# An antibody Fv against stage V sporulation protein S

The surface this antibody covers runs from the end of a helix, through a short turn, onto neighbouring strands, and mixes hydrophobic side chains with charged ones. It belongs to stage V sporulation protein S from Chloroflexota. Every structure and outcome here comes from computer modelling, with no binding experiment behind it.

Target: MDVIRVASQSDAHALAGAIAAAIRAHLQAEVQAVGPMAVNQASKAIIIAQDCLARDNLRIYCIPRFQQIEIDKEARTAIGFEVAFVEISDENRPNPNGSTP

Starting Fv: VH: EVQLVESGGGLVQPGGSLRLSCATSGFTFSNYTMSWVRQPPGKALEWLGFIGSKGLEGTTEYSASVKGRFSISRDNSQSILYLQMNTLRAEDSATYYCARFRNTYRAFDYWGQGTSVTVSS VL: DIVMTQSPSSLAVSAGEKVTMSCKSSQSIYTSLLIHDMLAWYQQKPGQSPKLLIYWASNRYSGVPDRFTGSGSGTDFTLTINGVQAEDLAVYYCKQHRSGFTFGGGTKLELK

Numbering is sequential along each chain. Each design is made from, and compared with, the template, meaning the best design so far. The starting Fv has no reliably modelled position on the target.

## The CDR loops

Design 1 swaps heavy-chain Asn31Gln (CDR-H1) and Lys54Arg (CDR-H2), and predicted binding is essentially unchanged. Both swaps conserve the side chain's character, and the Fv remains without a dependable placement.

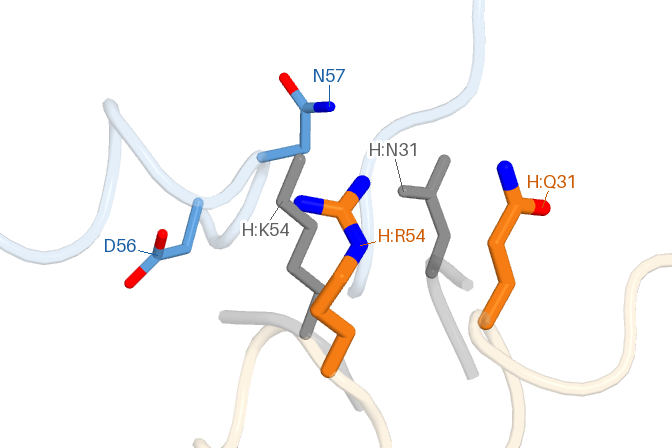
Heavy-chain Asn31Gln and Lys54Arg with target Asp56 and Asn57, showing old side chains in gray, new ones in orange and the target in blue. In every panel, a dashed line is a polar contact in that particular model; only those that persist from model to model count as bonds in the text.

Design 2, with heavy-chain Arg106Phe (CDR-H3) and light-chain Trp56Tyr (CDR-L2), underperforms in silico. It removes a positive charge and shrinks an aromatic ring system, but the docking is too uncertain to say which matters.

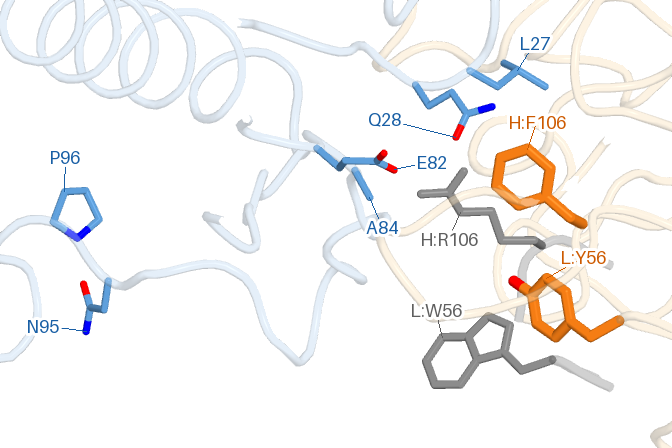
Heavy-chain Arg106Phe and light-chain Trp56Tyr with target Leu27, Gln28, Glu82 and Ala84.

Design 3 combines heavy-chain Asn31Ser and Arg102Tyr (CDR-H3) with light-chain Thr31Ser (CDR-L1), and performs about like the template in silico. Two smaller polar side chains and an aromatic in place of a charge leave the pose unresolved.

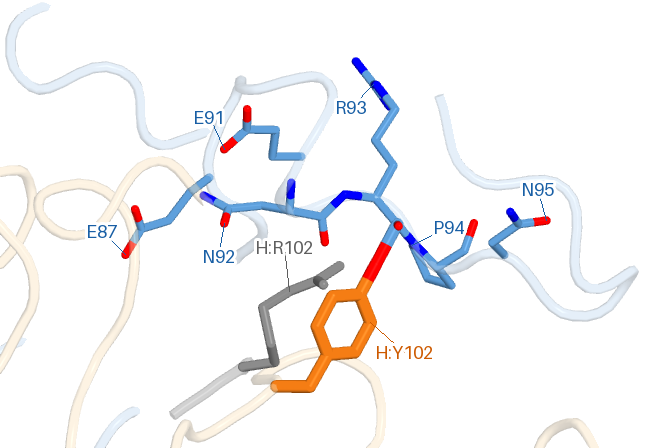
Heavy-chain Arg102Tyr with target Glu87, Glu91 and Asn92.

With light-chain Leu33Glu (CDR-L1) and Phe101Tyr (CDR-L3), design 4 is predicted to bind worse. Both swaps make hydrophobic positions more polar, though there are no trustworthy contacts to explain the drop.

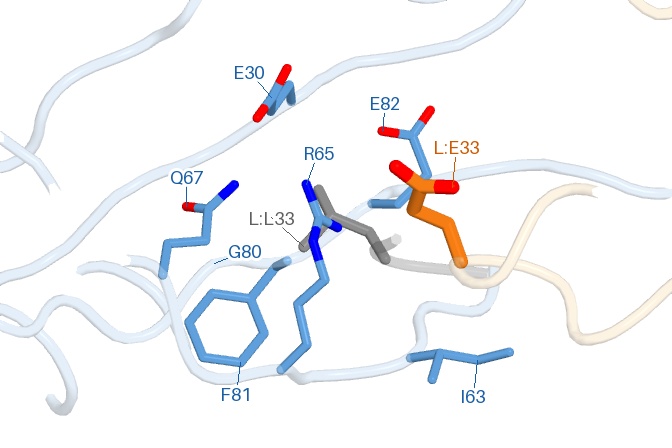
Light-chain Leu33Glu with target Glu30, Ile63, Arg65 and Glu82.

Design 5 carries heavy-chain Asn31Leu and Phe101Met (CDR-H3) plus light-chain Phe101Trp, and it underperforms in silico. All the new side chains are hydrophobic, but the Fv still finds no definite seat, so the cause is unclear.

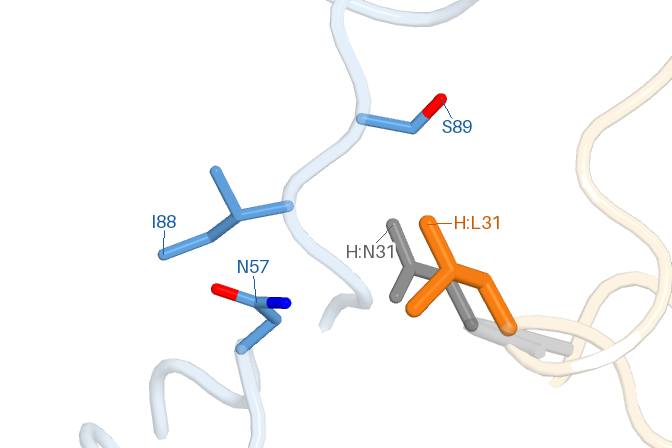
Heavy-chain Asn31Leu with target Asn57, Ile88 and Ser89.

Light-chain Thr31Ser and Tyr61Lys (CDR-L2) give design 6, which is predicted to bind worse. A methyl group goes and a ring becomes a flexible cation, again without a pose firm enough to interpret.

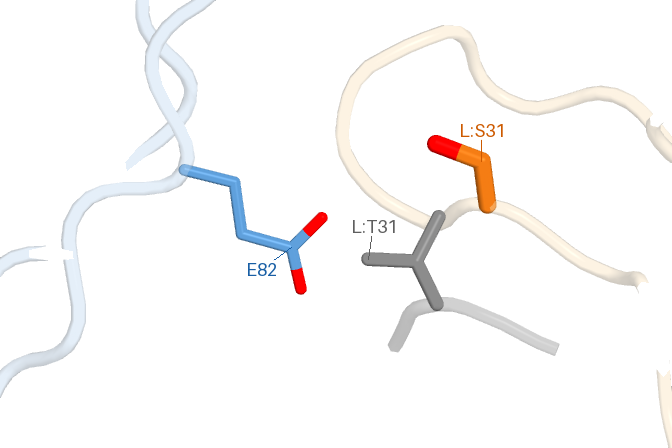
Light-chain Thr31Ser with target Glu82.

Design 7 pairs heavy-chain Arg102His with light-chain Leu34Phe (CDR-L1) and outperforms the template in silico. The Fv now settles into a defined position. His102 makes no lasting contact and Phe34 only grazes target Tyr61 and Ala84, so the gain may be indirect, perhaps through loop shape. This becomes the template.

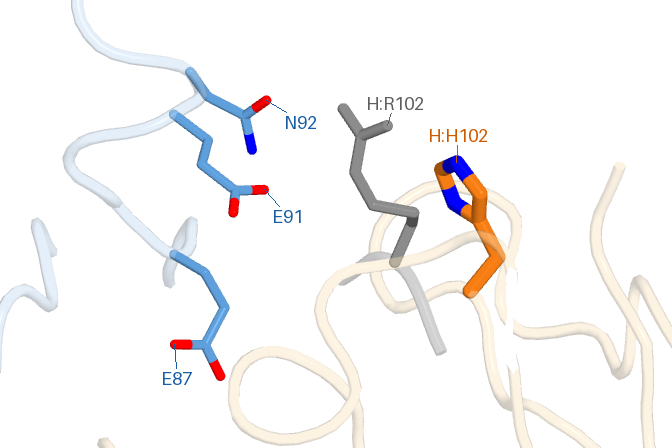
Heavy-chain Arg102His with target Glu87, Glu91 and Asn92.

## The heavy chain around the helix, and CDR-L1 on the strands

Heavy-chain Thr28Ala (CDR-H1) and Glu57Asn (CDR-H2) leave design 8 level with the template in silico. Ala28 loses threonine's hydrogen bond to target Glu91. Asn57 gives up glutamate's packing and salt bridge with target Arg24, but also removes a negative charge near target Asp56, so losses and relief may cancel. Light-chain Leu33 also stops packing on target Val83. The template stays.

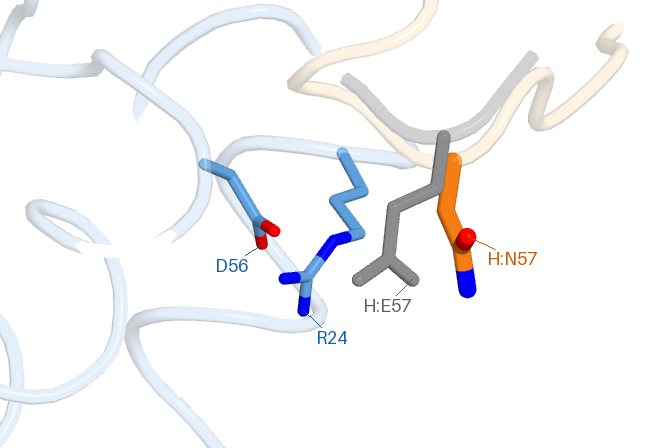
Heavy-chain Glu57Asn with target Arg24 and Asp56.

Design 9, with heavy-chain Gly55Lys and Thr59Val in CDR-H2, is predicted to bind far worse. In the template, Gly55 brushes target Asp56, Leu58 and Glu87, and Thr59 rests against target Arg24. The variant loses its defined pose. Lysine may not fit where glycine sits, although the missing threonine hydroxyl could also matter.

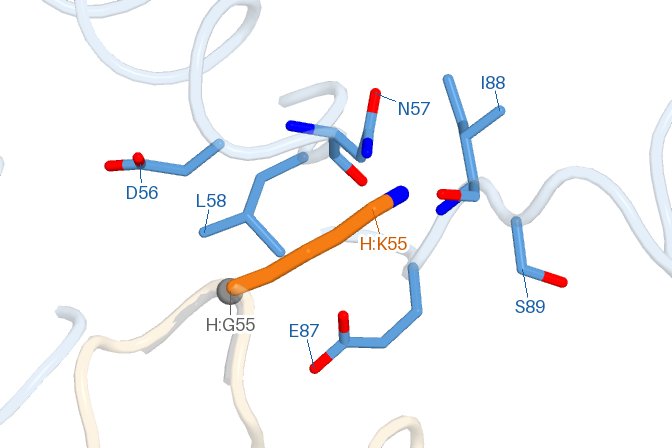
Heavy-chain Gly55Lys, laid onto the template's pose, with target Asp56, Leu58 and Glu87.

Design 10 introduces heavy-chain Leu56Trp (CDR-H2) and light-chain Leu33Tyr, and underperforms by a wide margin in silico. Leu56 had nestled against target Ile23, Arg24 and Phe85, while Leu33 lay across the target's Tyr61 to Ile63 and Glu82 to Ala84. No reliable pose survives, suggesting that one or both sites lack room for a large ring.

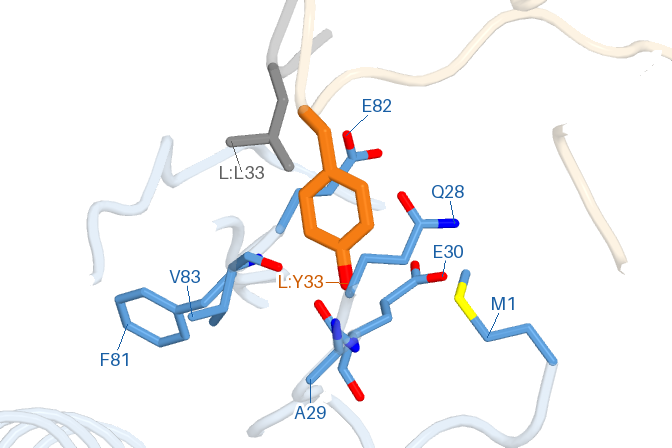
Light-chain Leu33Tyr, laid onto the template's pose, with target Glu30, Phe81, Glu82 and Val83.

## CDR-H1, CDR-H2 and the light-chain loops

Design 11 swaps heavy-chain Asn31Leu and light-chain His97Met (CDR-L3), and is predicted to bind better. Asn31 only skimmed target Glu87 and Ser89, whereas leucine packs against Ser89. Met97 keeps histidine's contact with target Leu27 and plausibly suits that nonpolar partner better. Light-chain Leu33 loses its packing on target Cys62. Asn31Leu also appeared in the weaker design 5, so it is no guarantee by itself. Both swaps carry forward.

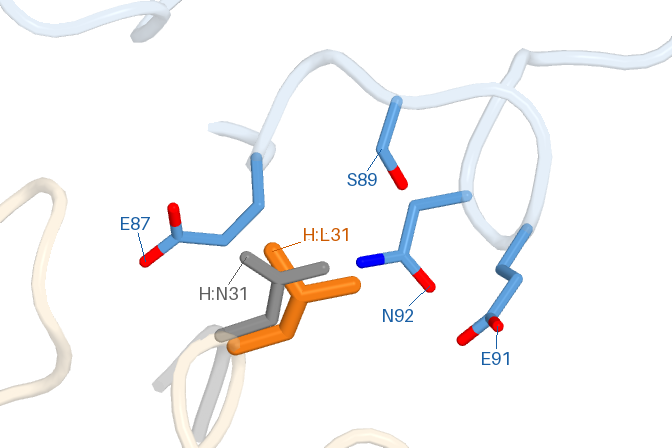
Heavy-chain Asn31Leu with target Glu87, Ser89 and Glu91.

Heavy-chain Leu31Ser with light-chain Leu33Tyr makes design 12 underperform in silico. Serine loses the packing on target Ser89 and just reaches Glu87. Tyr33 retains target Tyr61 and Ala84 but loses leucine's packing on Ile63, Glu82 and Val83, and its backbone hydrogen bond to Glu82. Heavy-chain Glu61 also leaves target Ala25. These losses probably outweigh parting light-chain Arg98 from the like-charged target Arg65.

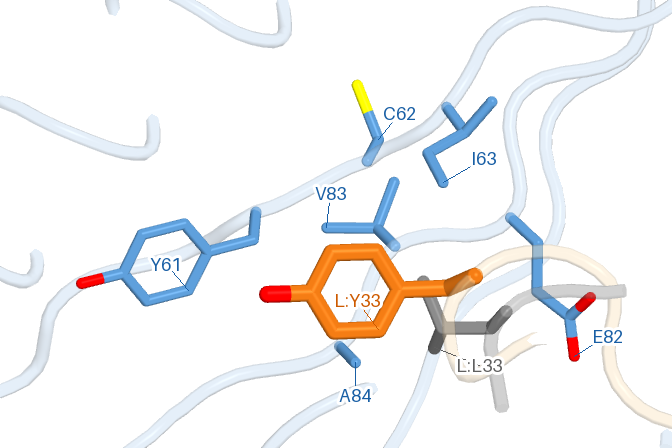
Light-chain Leu33Tyr with target Tyr61, Ile63, Glu82, Val83 and Ala84.

Design 13 brings together heavy-chain Glu57Gly and Gly58Ser (CDR-H2) and light-chain Asp37Arg (CDR-L1), and it outperforms the template in silico. Gly57 sheds both the salt bridge to target Arg24 and the repulsion from target Asp56, while position 58 stays out of steady contact. Arg37 hydrogen-bonds to target Tyr61, where aspartate had no regular partner.

The pose shifts too. The heavy chain gains hydrogen bonds from the Gly55 backbone to target Arg24, from Thr59 to the Arg24 backbone, and from framework Glu61 to target His26. Heavy-chain Leu56 and Glu61 stop packing on Arg24 and Ala25 respectively, and light-chain Ser32 loses a backbone bond to target Glu82. The new register may explain the gain, and all three swaps enter the template.

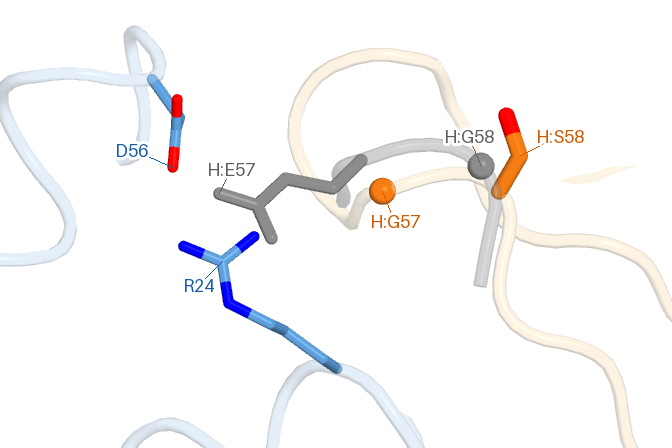
Heavy-chain Glu57Gly and Gly58Ser with target Arg24 and Asp56.

## CDR-H2 and CDR-L3 on either side of Leu27

Design 14, with heavy-chain Leu56Met and light-chain Arg98Tyr (CDR-L3), is predicted to bind worse. Met56 keeps target Ile23 and Phe85, adds Arg24 and Leu58, and makes a backbone hydrogen bond to Arg24. Tyr98 trades arginine's salt bridge with target Glu30 and backbone bond to Gln28 for a hydrogen bond to Glu30 and packing on Met1.

Elsewhere, heavy-chain Arg106 gains a salt bridge to target Glu82, and light-chain Ser32 a hydrogen bond to Glu30. However, heavy-chain Thr59 loses its packing on Arg24, Glu61 its bond to His26, and Asn103 its bond to the Phe85 backbone. Those losses may outweigh the additions, and the template stays.

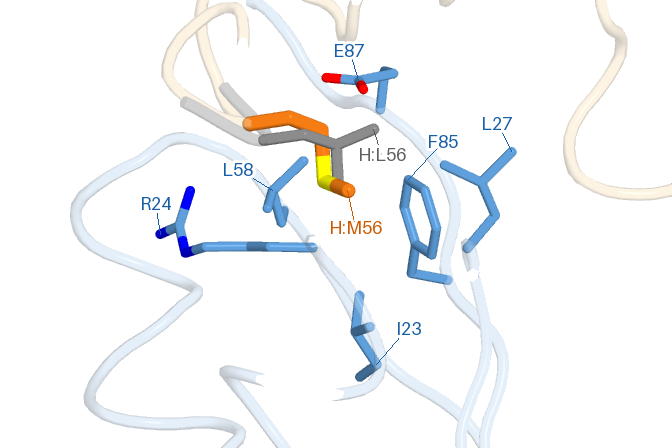
Heavy-chain Leu56Met with target Ile23, Arg24, Leu58 and Phe85.

Light-chain Arg98Tyr and Phe101Met give design 15, which is predicted to bind better. Tyr98 again exchanges arginine's contacts for packing on target Met1 and a hydrogen bond to Glu30, using both ring and hydroxyl. Met101 gives up phenylalanine's faint contact with target Leu27, so its contribution is unclear. Both swaps are kept, and the contrast with design 14 casts suspicion on Leu56Met.

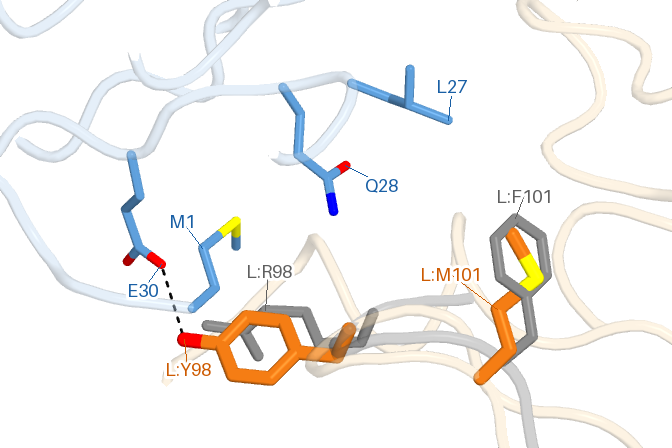
Light-chain Arg98Tyr and Phe101Met with target Met1, Leu27, Gln28 and Glu30.

Design 16 combines heavy-chain Leu56Met with light-chain Ser99Asn (CDR-L3) and underperforms severely in silico. Met56 again extends leucine's contacts to target Arg24 and Leu58, and Asn99 preserves serine's hydrogen bond to the target Met1 backbone. The contacts do not explain the fall. Both designs containing Met56 lose ground, although neither tests it alone.

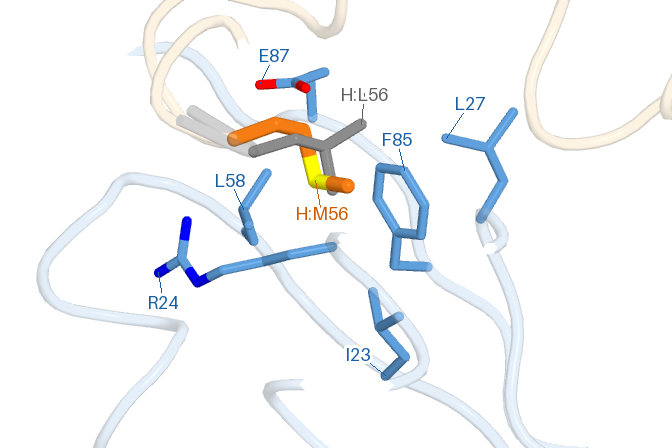
Heavy-chain Leu56Met with target Ile23, Arg24, Leu58 and Phe85.

## The whole interface

Design 15 is the best overall, with a confidently modelled interface and far better predicted binding than the start. It carries heavy-chain Asn31Leu, Glu57Gly, Gly58Ser and Arg102His, and light-chain Leu34Phe, Asp37Arg, His97Met, Arg98Tyr and Phe101Met.

Final Fv: VH: EVQLVESGGGLVQPGGSLRLSCATSGFTFSLYTMSWVRQPPGKALEWLGFIGSKGLGSTTEYSASVKGRFSISRDNSQSILYLQMNTLRAEDSATYYCARFHNTYRAFDYWGQGTSVTVSS VL: DIVMTQSPSSLAVSAGEKVTMSCKSSQSIYTSLFIHRMLAWYQQKPGQSPKLLIYWASNRYSGVPDRFTGSGSGTDFTLTINGVQAEDLAVYYCKQMYSGMTFGGGTKLELK

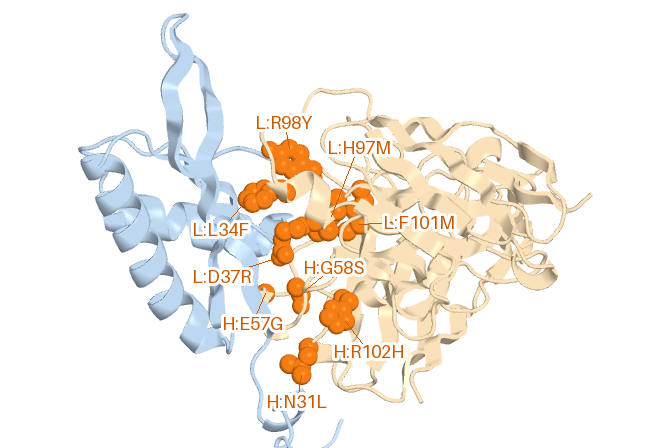
The final complex, with the target in pale blue, the binder in pale orange and side chains that differ from the start as orange spheres.

The predictions favor hydrophobic cover for target Leu27, supplied by heavy-chain Phe50 and Phe101 and light-chain Met97. They also favor leucine at heavy-chain 56, against target Ile23 and Phe85, and at heavy-chain 31, against Ser89. Hydrogen bonds surround this packing: heavy-chain Gly55 and Thr59 hold target Arg24, Glu61 holds His26, Asn103 the Phe85 backbone, Ser53 Glu87, and Arg106 the Leu27 backbone and Gln28.

On the light-chain side, the final model favors a cation at 37, where arginine now packs on target Ile63 and forms a salt bridge with Glu82. Phe34 lies against target Glu30 and Glu82, Leu33 against Arg65, and Tyr98 bridges Met1 and Glu30.

The salt bridge from heavy-chain 57, close to target Asp56, appears dispensable. Since swaps always came in groups, the cautions are inferences: the predictions disfavor designs with lysine at heavy-chain 55, tryptophan or methionine at heavy-chain 56, or tyrosine or glutamate at light-chain 33.